Tuning a minibinder against a hemerythrin domain-containing protein

The starting design is an 81-residue minibinder made of strands, loops and a helix, and modelling cannot say with confidence where it sits on its target. That target is a hemerythrin domain-containing protein from Candidatus Manganitrophaceae, or possibly one domain of it. All structures here, and all verdicts on binding, are computed rather than measured.

Target sequence: MNPPLQSGDCFPRAPFRTMRTGFRNERRDLMKATELLIEDHKTVKDLIQELKSAKDKGDLLVRLENEIQLHTQSEEQIFYPAMREYDNELVEHSIEEHQQVDQILTDLVGLTGKDKNFKKKLSELEKALDDHIEEEEGTLFPEAEENLGDQLDRLGEQIENLKKDLSAGGRMAA

Starting binder sequence: MSVEILRYEADPPKKNGSREALVEYRLADGEVRTATAWYKVKRDEDGRVVELWMRPRLDGGLPMSLYEKAAFQAAFKEALQ

Predicted starting complex, target first:
């Protein structure tokens, strides 16, 4: 009797010839919700660092916006609803922080080519995101691990499906 | 990118001053779209918009793309004047 699986399988999808009968033909991204969201946080932080030194900011801003929207929609549509009964106050605060982040990112579009103002606004974005991430990883995600247990695997699958749907809609590119 | 606001219908403000509006708008290529916009506006004593915070959403809650969102925000700010 195996203990419950804790995280998704990251192995690449195997070809038919090397797989046993009954093996899944789906992607190997069965990570639990909190792990996926932490991965998103790392991706967003990395993109902000790239933006600090980028000469061509346009493509990086689009990538950053896409990653932030995939992440915040995953939280607001999938993860946060599951957490409301355990910490509704922090969920509502987190949603307000998402609105703030979205506005700052939108403001950055008008500042490309205005290096000093862009750098200042990017610092505002970075601080807002760092504070938000610290709050989630320090409080909300530990609460989710404590209260949701195995539900985190199901929520992780829902997040992956949502991200696939949002990407297929074509709305993430200018 | 350019956006033209064709019309909007705003709900009454919530307790915190934020509002939601259904907004019909046109893209530069002539395509007409509808978005729901959460927004909060600050006006001066003469009623002019001095600050706008907003987050538009497409049908199904889908996010608006970055450059379309920036153009939408500029156009909606003008429409709110």

Each step makes one swap in the template, meaning the best binder so far. A variant replaces the template only if it is predicted to bind better.

Where does swapping L to M at position 62 leave the binder relative to the starting template?

Prediction: About level with it. The new M62, in a binder loop, rests against target L166, but the starting pose is too uncertain to show what leucine does there. Both side chains are nonpolar and similar in size, which may explain the tie. L62 stays.

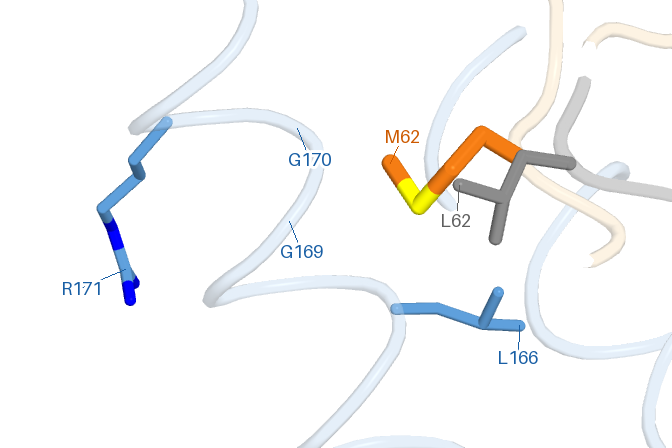
L to M at binder position 62, with the old side chain in gray, the new one in orange, and target L166, G169, G170 and R171 in blue. The close-ups each come from a single predicted structure, whose polar contacts are dashed; the description keeps to bonds found in a majority of the models.

Is P to F at position 63 deleterious to binding?

Prediction: No, it is advantageous. With proline in this loop the binder has no reliable placement, whereas F63 lies against target Q69 and M172. The ring probably offers a broad surface to the methionine and to the glutamine's carbon chain, and removing proline may also free the backbone. F63 enters the template.

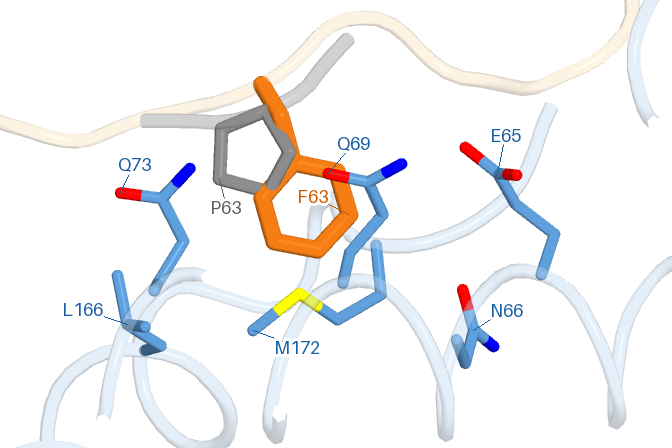
P to F at position 63, with target E65, Q69, Q73 and M172.

Does F to H at position 63 make a stronger binder than the template?

Prediction: No, a far weaker one. Phenylalanine's packing against target Q69 and M172 gives way to an uncertain pose. Histidine keeps a flat ring but is smaller and more polar, so a ring alone does not seem to be enough.

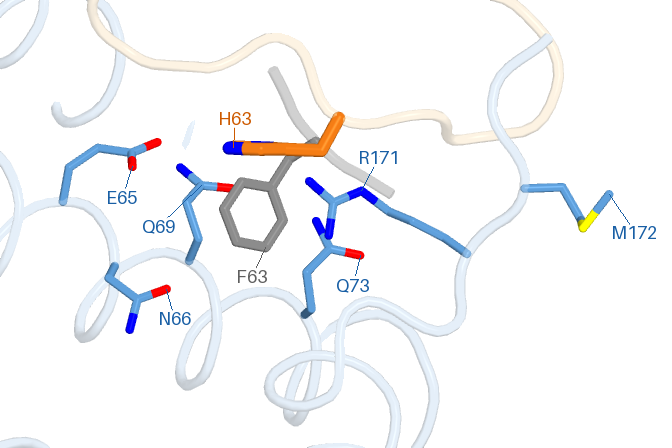
F to H at position 63, with target Q69, R171 and M172.

Where does the variant with L to I at position 62 stand against the template?

Prediction: Behind it. Binder L62 only grazes target L166, and isoleucine instead brushes target G169 and R171. Branching next to the backbone may alter the loop's shape, though such faint contacts do not settle the cause.

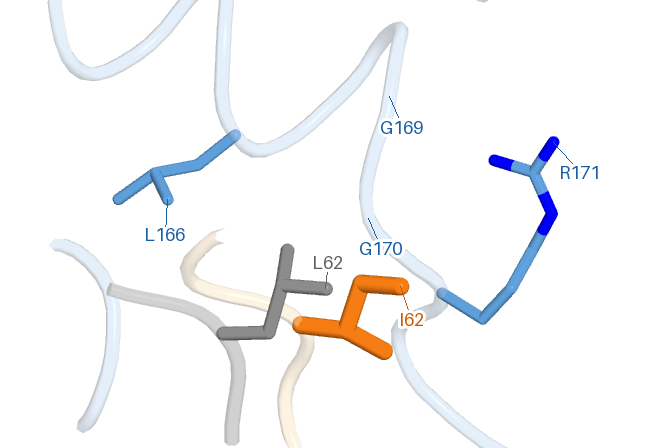
L to I at position 62, with target L166, G169 and R171.

Does L to P at position 66 harm binding?

Prediction: Yes, it is harmful. L66, in the binder's helix, nestles against target L61, E65 and V109, and the proline variant cannot be placed reliably. Proline lacks both leucine's nonpolar reach and a backbone hydrogen-bond donor, so lost packing or a disturbed helix could be responsible.

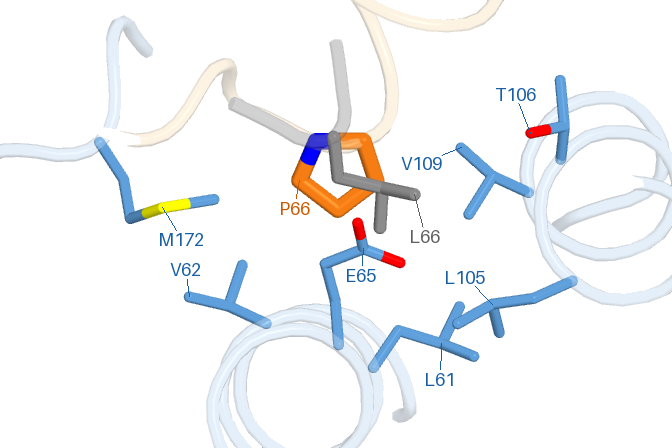
L to P at position 66, with target L61, V62, E65 and V109.

Is the binder stronger with F to Y at position 63?

Prediction: No, much weaker. Tyrosine adds just a hydroxyl to the ring that meets target Q69 and M172, yet no dependable pose remains. Taken with histidine, this suggests a site that tolerates polar groups poorly, although the extra length could also crowd it.

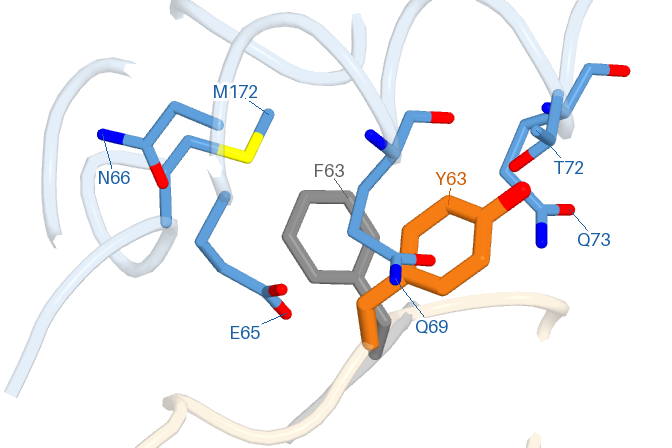
F to Y at position 63, with the variant laid onto the earlier design's pose beside target Q69, T72, Q73 and M172.

How does L to Y at position 52 compare with the template?

Prediction: It falls behind. L52, on the binder's fourth strand, makes only glancing contact with target Q103, and with tyrosine the placement becomes uncertain. That light contact explains little; the bulkier ring may fit poorly within the binder itself.

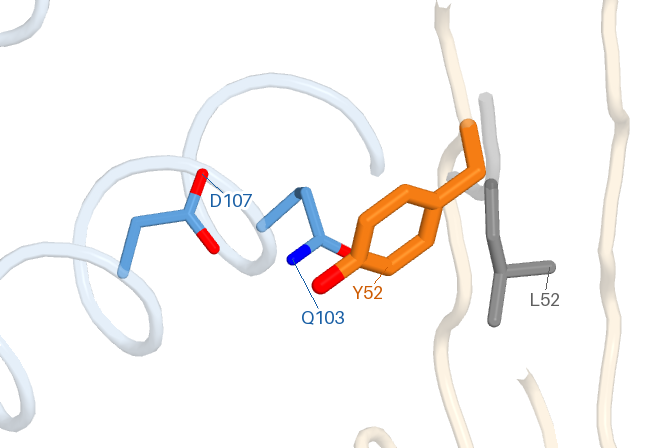
L to Y at position 52, with target Q103 and D107.

Is W to A at position 38 detrimental to binding?

Prediction: Yes, detrimental. W38 extends from the binder's third strand to lie against target Q99, while the alanine variant finds no clear position on the target. A methyl group presumably cannot replace the wide face that tryptophan presents to the glutamine.

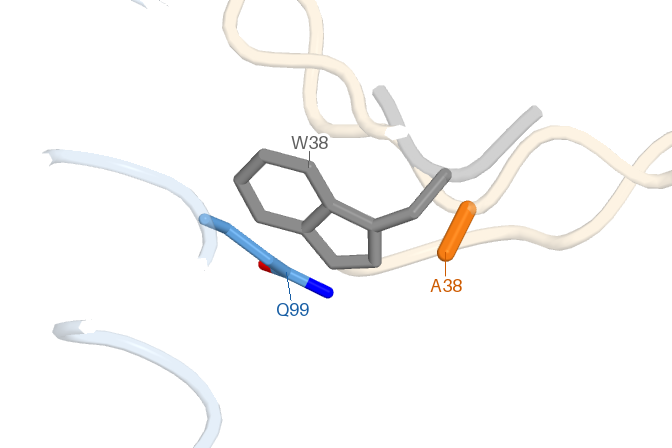
W to A at position 38, with target Q99.

Does Y to L at position 67 give tighter binding than the template?

Prediction: No, far weaker binding. Y67, in the binder's helix, leans on target V109, and leucine leaves the pose unresolved. Leucine is normally a good partner for valine, so tyrosine's shape or reach probably matters beyond simple hydrophobicity.

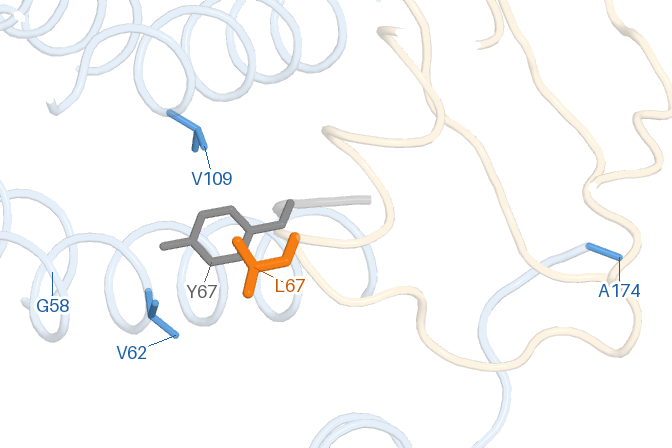
Y to L at position 67, with target G58, V62, V109 and A174.

Where does F to T at position 63 place the variant relative to the template?

Prediction: Far behind it. Without the ring against target Q69 and M172, the model again has no trustworthy pose. Threonine is short and polar, and its result fits the inference from histidine and tyrosine that this position favors a large, wholly nonpolar side chain. The template keeps F63.

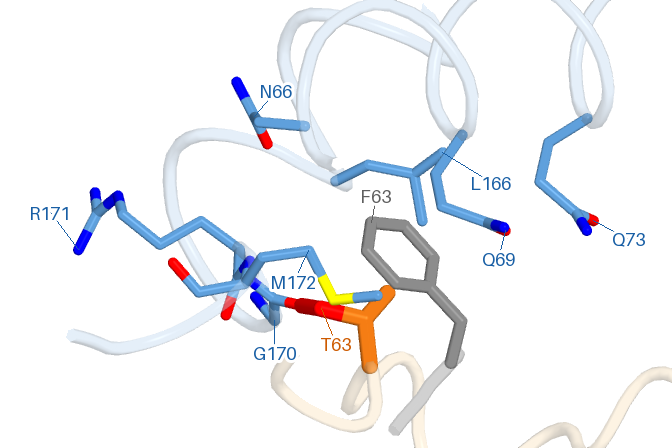
F to T at position 63, with target Q69, L166 and M172.

Is Q to N at position 73 deleterious to binding?

Prediction: No, it is highly advantageous. Binder Q73, in the helix, hydrogen-bonds to target Q103 and presses on target T106. The shorter asparagine gives up that bond and only skims T106, while elsewhere binder R55 gains a hydrogen bond to target Q99. The local losses do not explain the improvement, but a shorter side chain may let the binder's strand settle more favorably. N73 joins F63 in the template.

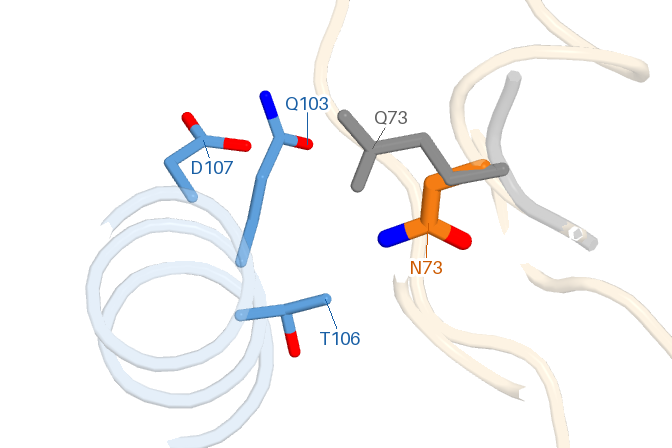
Q to N at binder position 73, with target Q103, T106 and D107.

Is the variant with W to F at position 53 a stronger binder than this template?

Prediction: No, far weaker. W53, on the binder's fourth strand, spreads across target Q100, Q103 and I104, whereas the phenylalanine variant has no settled placement. The smaller ring probably covers too little of this stretch of target helix.

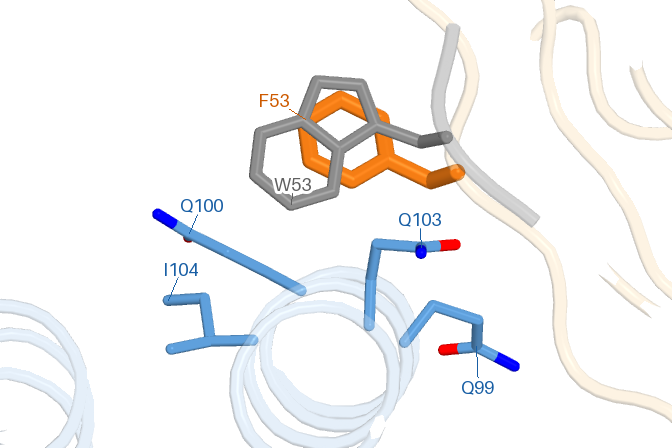
W to F at position 53, with target Q99, Q100, Q103 and I104.

Where does Y to L at position 67 stand when the template carries N73?

Prediction: Far behind the template. Binder Y67 still rests on target V109, and leucine once more leaves the pose in doubt. The same result in both backgrounds strengthens the inference that tyrosine supplies a fit leucine cannot.

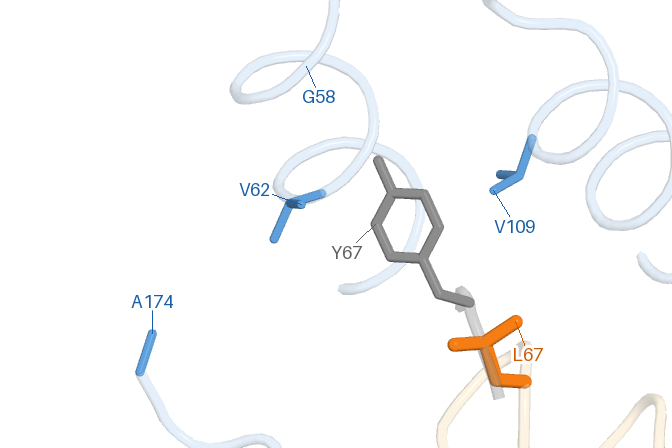
Y to L at position 67, shown beside target G58, V62, V109 and A174.

Does L to Q at position 62 hurt binding?

Prediction: Yes, it hurts. In this template neither side chain keeps a steady hold on the target, so contacts do not account for the loss. With methionine level in the starting design and isoleucine behind its template, the loop may prefer a nonpolar residue that does not branch next to the backbone.

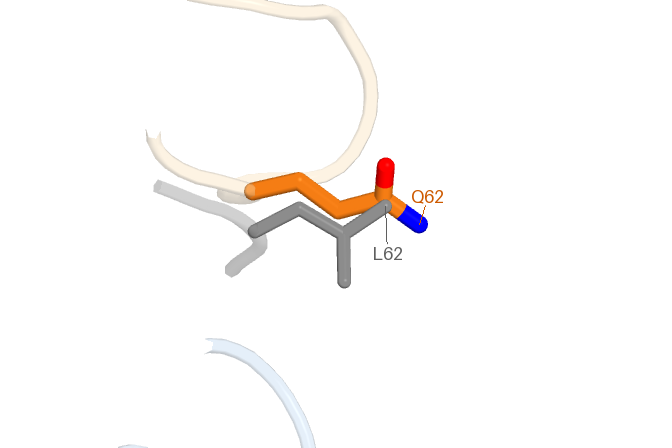
L to Q at position 62, with no target residue near enough to draw.

Does S to G at position 65 make a stronger binder than the template?

Prediction: Yes, stronger. This loop position just brushes target A173 both before and after the swap, but the neighboring binder residue L66 gains packing against target V62. Glycine allows backbone angles that are awkward for serine, which may help seat the start of the helix. G65 is carried forward with F63 and N73.

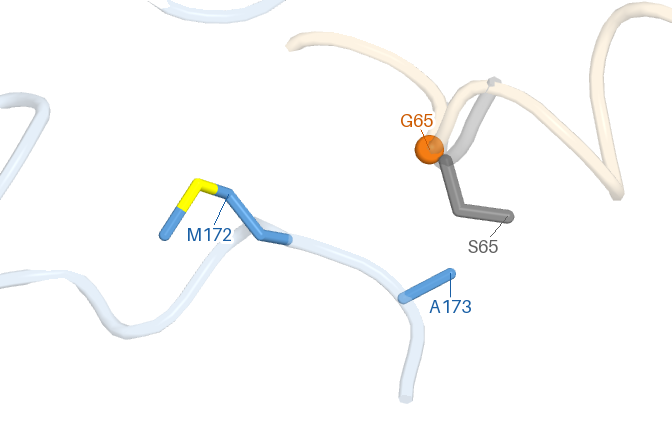
S to G at position 65, with target M172 and A173.

How does L to V at position 80 fare against the template?

Prediction: It lands far behind. Neither residue, near the end of the binder's helix, makes lasting contact with the target. Elsewhere, however, the hydrogen bonds from the binder's L52 backbone to target Q103 and from binder R55 to target Q99 disappear, and binder R33 comes close to target R171, another positive charge. The smaller valine may change the binder's internal packing and so shift its seating.

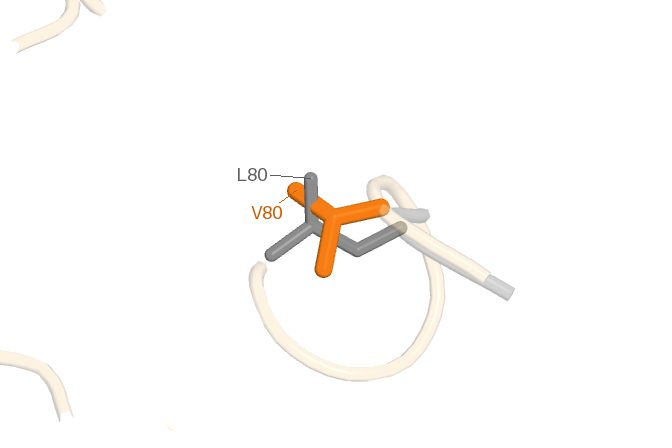
L to V at position 80, with no target residue within drawing range.

Is R to M at position 55 deleterious to binding?

Prediction: Yes, severely. R55, on the binder's fourth strand, forms a salt bridge with target E76, hydrogen-bonds to target T72 and Q99, and lies along target H98, Q99 and D102. With methionine the binder has no convincing pose. Methionine is long and flexible but lacks arginine's charged, hydrogen-bonding tip, which is probably what this polar patch needs.

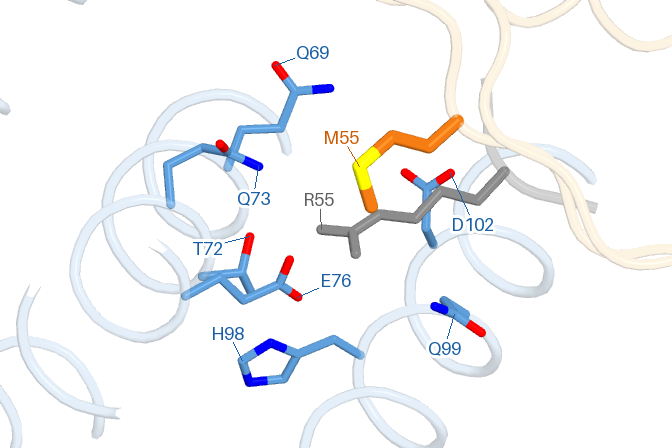
R to M at position 55, with target T72, E76, H98, Q99 and D102.

The best design overall combines P to F at position 63, S to G at position 65 and Q to N at position 73. It is predicted to bind far better than the starting design, and its interface is modelled with confidence.

Final binder sequence: MSVEILRYEADPPKKNGSREALVEYRLADGEVRTATAWYKVKRDEDGRVVELWMRPRLDGGLFMGLYEKAAFNAAFKEALQ

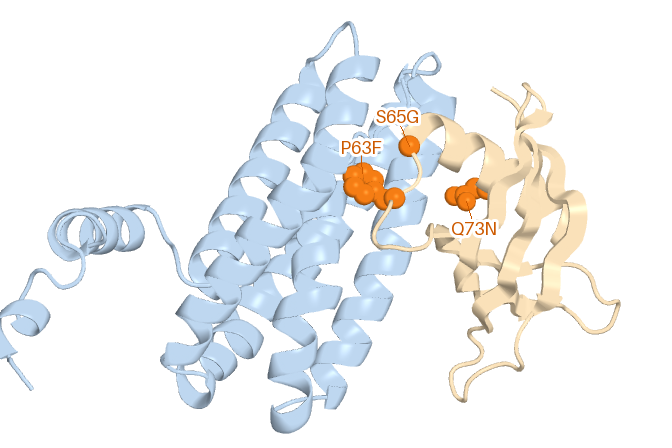
The whole final complex, with the target in pale blue, the binder in pale orange and the side chains that differ from the start as orange spheres.

What does this target want from a binder?

On the binder's strands, the predictions favor large side chains that lie across the target's helices. These are arginine at 55 for the polar patch around target E76 and Q99, tryptophan at 53 over target Q100, Q103 and I104, and tryptophan at 38 against target Q99. The backbones of binder L52 and M54 also hydrogen-bond to target Q103. Modelled salt bridges join binder K40 to target E96 and binder K69 to target E65 and D102, though no swap tests them.

In the binder's loop and helix, the predictions favor phenylalanine at 63 against target Q69, leucine at 66 against target L61, V62, E65 and V109, and tyrosine at 67 on target V109. Smaller residues do better at 65 and 73, where glycine and asparagine appear to help other positions engage.

The predictions argue against polar replacements at 63, smaller side chains at 38, 53 and 67, proline at 66 and loss of the charge at 55. They also favor keeping leucine at 52, 62 and 80, since a side chain that makes little or no contact with the target is not necessarily free to change.